Mutating a minibinder against a bacterial Tyr recombinase domain-containing protein

Target sequence: MRSEWIPKGDFEMILAALTPENRLACEVSLATGLRINDVLALTPDKVRKQRFTVYEQKTGKARRVRLPADLVERCLACSGQHYVFQHRLNGRYHRTRQAVWKDLKKTAERFNVRKNITPHSARKEYAVEEFERCGGDLKRVQRLLCHSSEAVTALYAMANVLNKKARF

Starting binder sequence: GLLAAILKIIVDERAAELKHFKRVLKMQGDKSKKQKRRVKRVERLNKQARKELKKPDTDKVNRKIIRLLSKIRAILFPIMMHILF

This is the structural model for those sequences.
Amino acid sequence: MRSEWIPKGDFEMILAALTPENRLACEVSLATGLRINDVLALTPDKVRKQRFTVYEQKTGKARRVRLPADLVERCLACSGQHYVFQHRLNGRYHRTRQAVWKDLKKTAERFNVRKNITPHSARKEYAVEEFERCGGDLKRVQRLLCHSSEAVTALYAMANVLNKKARF
Amino acid sequence: GLLAAILKIIVDERAAELKHFKRVLKMQGDKSKKQKRRVKRVERLNKQARKELKKPDTDKVNRKIIRLLSKIRAILFPIMMHILF
Repeated sequence: MRSEWIPKGDFEMILAALTPENRLACEVSLATGLRINDVLALTPDKVRKQRFTVYEQKTGKARRVRLPADLVERCLACSGQHYVFQHRLNGRYHRTRQAVWKDLKKTAERFNVRKNITPHSARKEYAVEEFERCGGDLKRVQRLLCHSSEAVTALYAMANVLNKKARF
Repeated sequence: GLLAAILKIIVDERAAELKHFKRVLKMQGDKSKKQKRRVKRVERLNKQARKELKKPDTDKVNRKIIRLLSKIRAILFPIMMHILF
């Protein structure tokens, strides 16, 4: 079951486009209030306890953290020997803050999060056609098409809502 | 119509995202004036979008809501980056 602390909507889509480890790190951060540097320093022993104390690197203050059970499970599944978020080249170190930052920045640029929406109504039919071709896989269609236009953004939100209703 | 109903869902999602980010900023003890200004701006833009949703469902109204949602997204992203880093 997904943590109640993780945002939904467009930011869920941005997080879904990150590498799995970077996505999980961001989700843990957003669920707990820990900054990425402190998340990346988590050990499997601490995460296994579900409730633990973190001394925040930025402030030096102690924070008592409760990690939802679904995030505990996902963290332990990806964990290395020393760190939950193991460095790719050397398991004695954790994944870098810069790797997470770069992945987020690249993903945000692809989704045009900072740019003004330009009018584009002529693509409504195209987005519906792509939705049908992908067998109703809204996440795939959204990843293939940018969220930059007013019409495309609204159409993807519509398709996502309809797709969720059809499953239940 | 259907587009207006979907836009309402998105407006509600944006409000929920801001509410969550406000909770996280509070958990972090964040005192940044810059983030406070960003939060207030998103709140104002969301209010404007909700006012537009009460108007008759026309193309002009829907385009304005979409533009407001784009501005909200552009502000929410820097707030999230501040929370993370």

All structures and binding outcomes here come from computed models of the complex, and none is measured.

What does F85Y do at the binder's C-terminus? Predicted binding is reduced. F85 nestles among the target's I36, R97, V100, W101 and L104. Tyrosine gains hydrogen bonds to the backbone of R97 and W101 but loses V100 and L104, suggesting that hydrophobic fit matters more here. The starting design remains the parent, the best design so far.

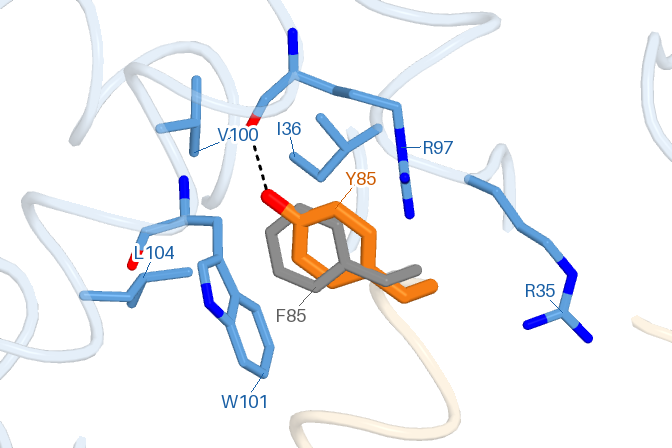
F85Y beside target I36, R97, V100, W101 and L104, with the old side chain gray, the new one orange and target residues blue. Only one of the repeated predictions is pictured each time, with dashes for its possible hydrogen bonds; the description keeps to bonds found in a majority of the models.

How does E13D, in the binder's first helix, fare? It is predicted to be neutral. Glutamate only grazes the target's G9, and the shorter aspartate only grazes K8, so neither acid seems to contribute much. The parent keeps E13.

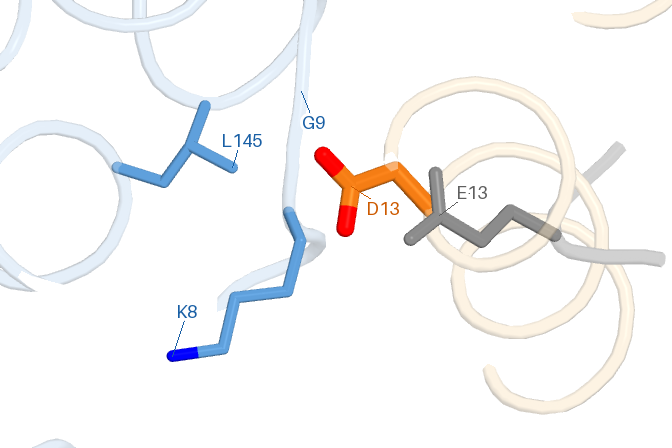
E13D with target K8, G9 and L145.

What follows from L84F, at the end of the binder's third helix? Predicted binding is essentially unchanged. Leucine contacts the target's C26, L30 and I36 and forms a backbone hydrogen bond with I36. Phenylalanine preserves these and also reaches S29 and L104. The site apparently accepts either hydrophobic side chain, and L84 stays.

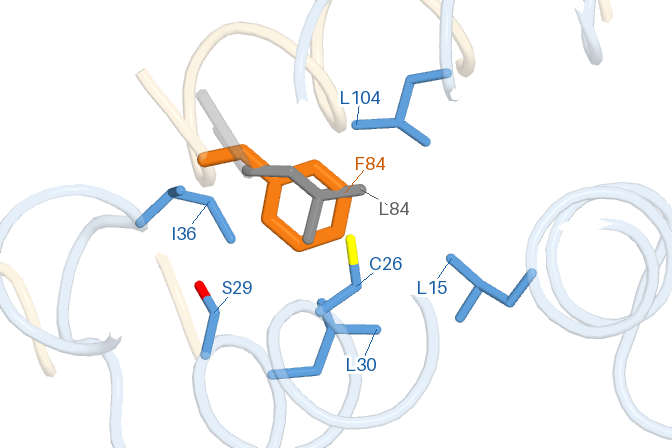
L84F among target L15, C26, S29, L30, I36 and L104.

Does R63Q, earlier in the same binder helix, matter? The mutant ranks about level with the parent. Arginine has no lasting contact with the target, and glutamine merely brushes the target's N163, so the charge here looks dispensable. The mutation is not carried forward.

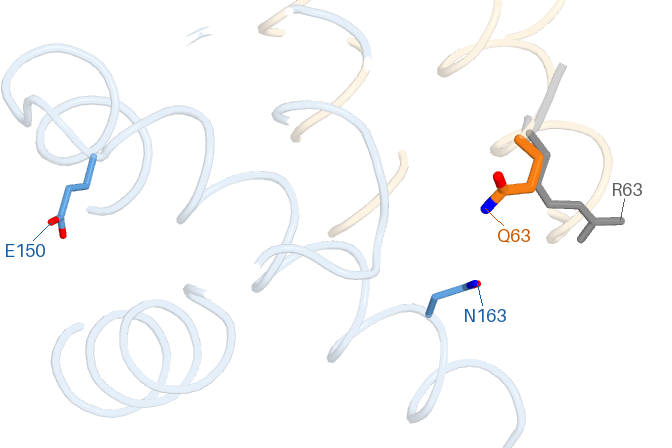
R63Q with target E150 and N163.

What is the effect of H82W, near the binder's C-terminus? Computed binding holds steady. Histidine and tryptophan both hydrogen-bond to the target's R35 through their own backbone, which probably explains why the side chain makes little difference. H82 is retained.

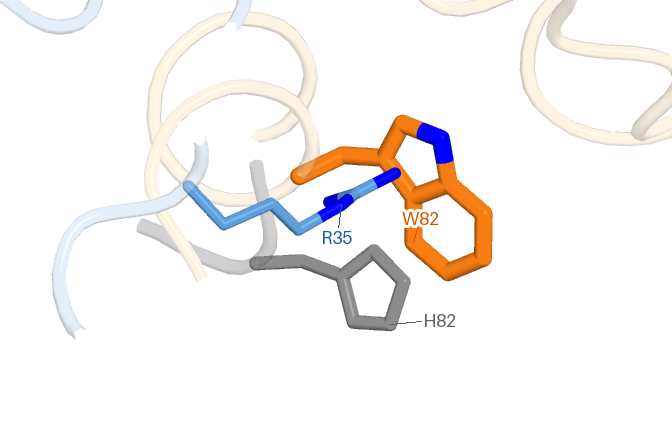
H82W next to target R35.

How does the binder respond to F77V in its third helix? The mutation is predicted to be deleterious. Phenylalanine spans the target's F11, A108, V113 and R114, whereas valine reaches only F11. The binder's nearby R73 and M81 also lose contacts. Valine is hydrophobic but likely too small to cover this surface, so F77 stays.

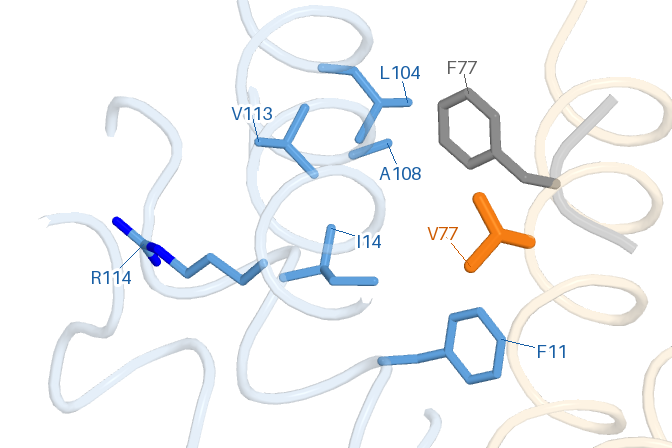
F77V with target F11, I14, L104, A108, V113 and R114.

What about M80F, one helical turn further along the binder? Predicted binding is improved. Methionine touches only the target's F11, while phenylalanine also meets L15, L30 and L104. The broad, rigid ring plausibly fills this hydrophobic patch more completely than the slender methionine does. This mutant becomes the parent.

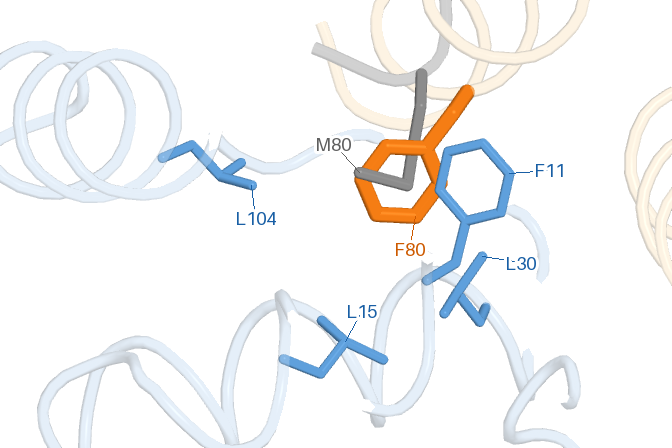
M80F among target F11, L15, L30 and L104.

Where does N62F, early in the binder's third helix, rank? It ranks higher than the M80F parent. Asparagine makes no persistent target contact, but phenylalanine lies against the target's R140 and L144. An aromatic ring may suit the leucine and the nonpolar stretch of the arginine, although these contacts need not be the whole explanation. The parent now carries both M80F and N62F.

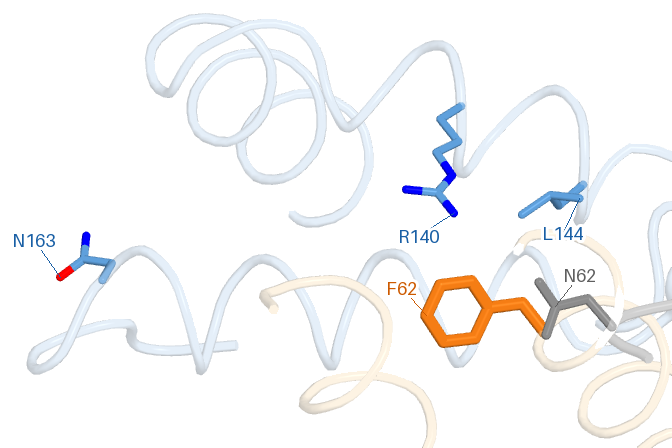
N62F with target R140, L144 and N163.

What happens with K40R in the binder's second helix? Predicted binding stays about the same. Neither lysine nor arginine engages the target consistently, and the positive charge is conserved. Some contacts come and go along the binder's first helix, with no clear net effect. The parent keeps K40.

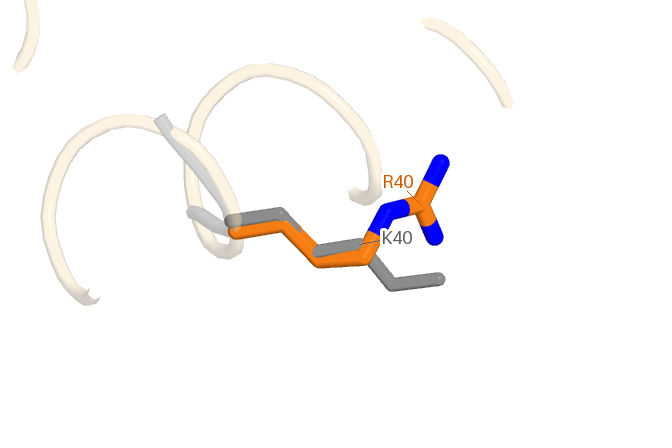
K40R, with no target residue close enough to be drawn.

How does I83Y fare near the end of the binder's third helix? Computed binding goes down sharply. Isoleucine sits lightly against the target's S29, L30 and R35. Tyrosine presses on L30, and the binder's neighboring L84 loses its own contact with that residue. The larger side chain may crowd this part of the interface, though the contact changes are modest for so large a drop. I83 stays.

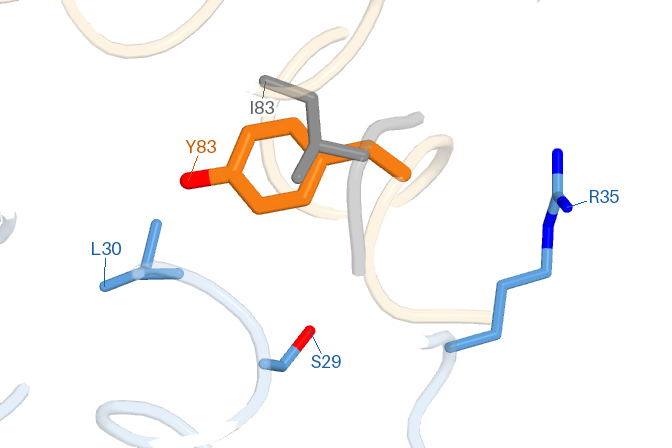
I83Y with target S29, L30 and R35.

And what does I83R do at the same binder position? It is predicted to be strongly deleterious. The mutant cannot be placed reliably on the target, so there are no new contacts to compare with isoleucine's light ones. A positive charge near the target's L30 and R35 could be unfavorable, but the tyrosine result suggests a shared need for a compact, nonpolar side chain. The parent is unchanged.

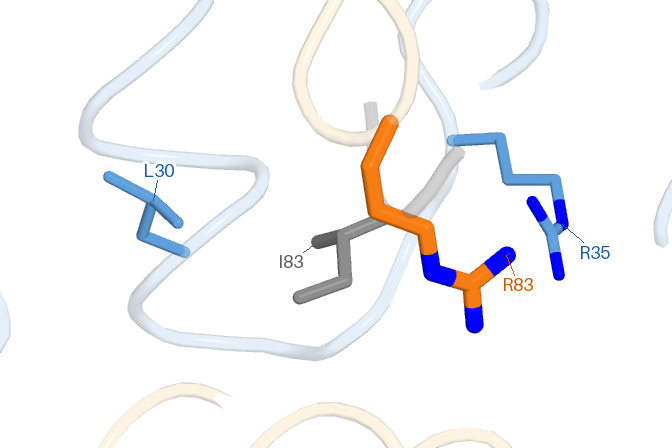
I83R laid onto the parent's pose, beside target L30 and R35.

What comes of E17D in the binder's first helix? The mutant ranks lower than the parent. Glutamate rests against the target's K8 and F11 and hydrogen-bonds to the backbone of D10, despite lying near that residue's like charge. Aspartate retains only F11. The binder also settles differently, and its H20 loses contact with the target's W5 and P7. Since the charge is the same, glutamate's extra reach is the likely difference, and E17 is kept.

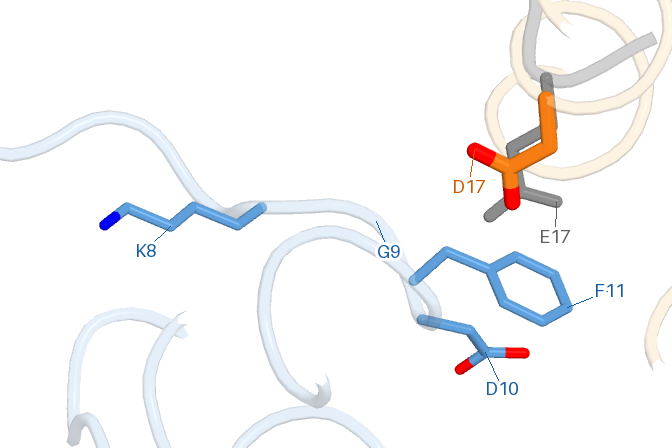
E17D with target K8, G9, D10 and F11.

Does F62Y, adding a hydroxyl to the binder's ring at position 62, alter the outcome? It is predicted to be neutral. Phenylalanine contacts the target's R140 and L144, yet tyrosine ranks similarly without holding any consistent target contact. Those contacts therefore do not fully explain the advantage over asparagine, and either aromatic residue appears acceptable. F62 remains.

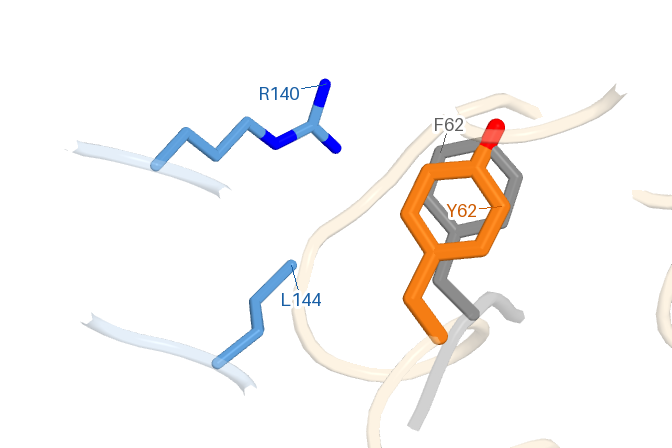
F62Y beside target R140 and L144.

What is the result of L76F in the binder's third helix? Predicted binding is greatly reduced. Leucine sits against the target's F11, and phenylalanine fails to maintain that contact. The binder also loses the salt bridge from its D30 to the target's R35, and the contact from its R73 to the target's F111. The ring may be too bulky for this position, disturbing the fit more widely. L76 stays.

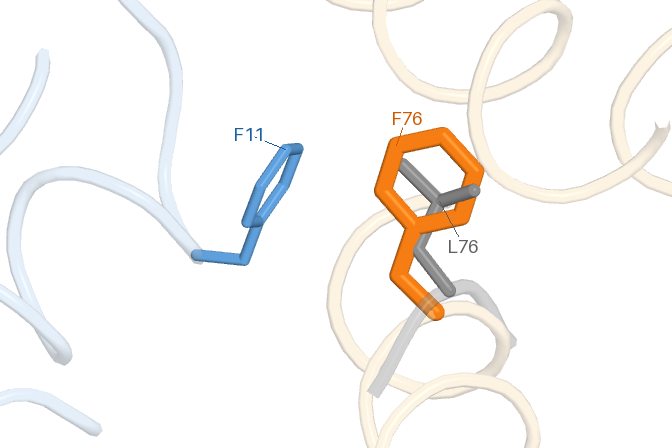
L76F next to target F11.

How does F80M, which restores the binder's original methionine while F62 is present, compare with the parent? Computed binding goes down. In this parent, phenylalanine contacts the target's F11, L30 and L104, and methionine again reaches only F11. The reversal supports the idea that the ring helps by covering more of the hydrophobic patch, even with position 62 changed. F80 is kept.

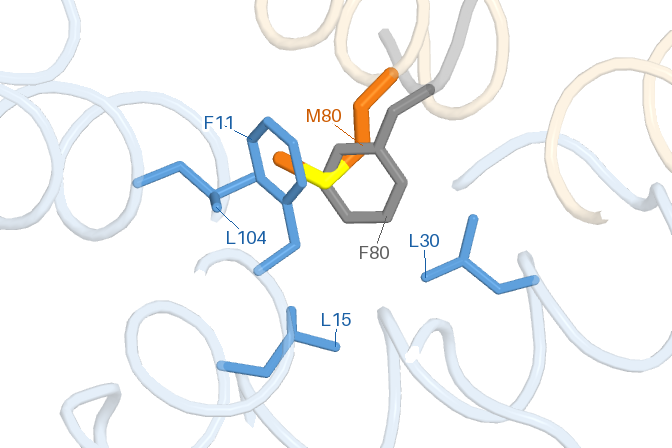
F80M among target F11, L15, L30 and L104.

The best design overall carries M80F and N62F. Its predicted binding is much better than that of the starting design, and its interface is modelled with confidence.

Final binder sequence: GLLAAILKIIVDERAAELKHFKRVLKMQGDKSKKQKRRVKRVERLNKQARKELKKPDTDKVFRKIIRLLSKIRAILFPIFMHILF

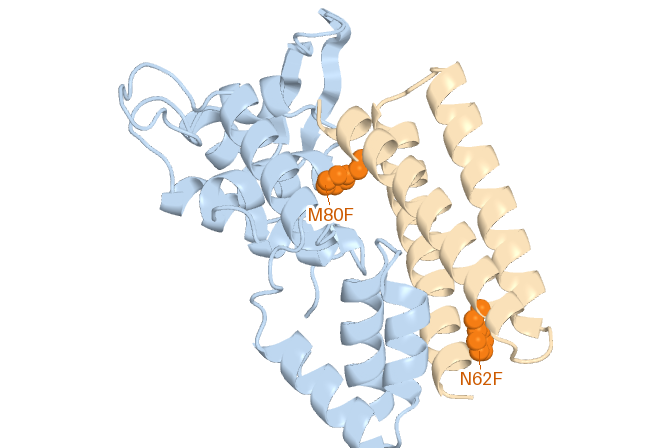
The whole final complex, with the target pale blue, the binder pale orange and the side chains that differ from the start as orange spheres.

For this target, the predictions favor a binder whose third helix and C-terminus cover the hydrophobic surface formed by the target's F11, L30, I36, W101 and L104. On the binder, that means phenylalanine at 77, 80 and 85, leucine at 76, and leucine or phenylalanine at 84. Compact isoleucine is preferred at 83, even though its contacts are light. Binder position 62, near the target's R140 and L144, does well with an aromatic residue, and position 17 favors glutamate long enough to reach the target's K8 and the backbone of D10. Binder positions 13, 40, 63 and 82 tolerate the substitutions tried.

The models argue against valine at binder position 77, methionine at 80, aspartate at 17 and tyrosine at 85. Above all, they disfavor phenylalanine at 76 and tyrosine or arginine at 83, so added bulk is favored only where the target appears to have room for it.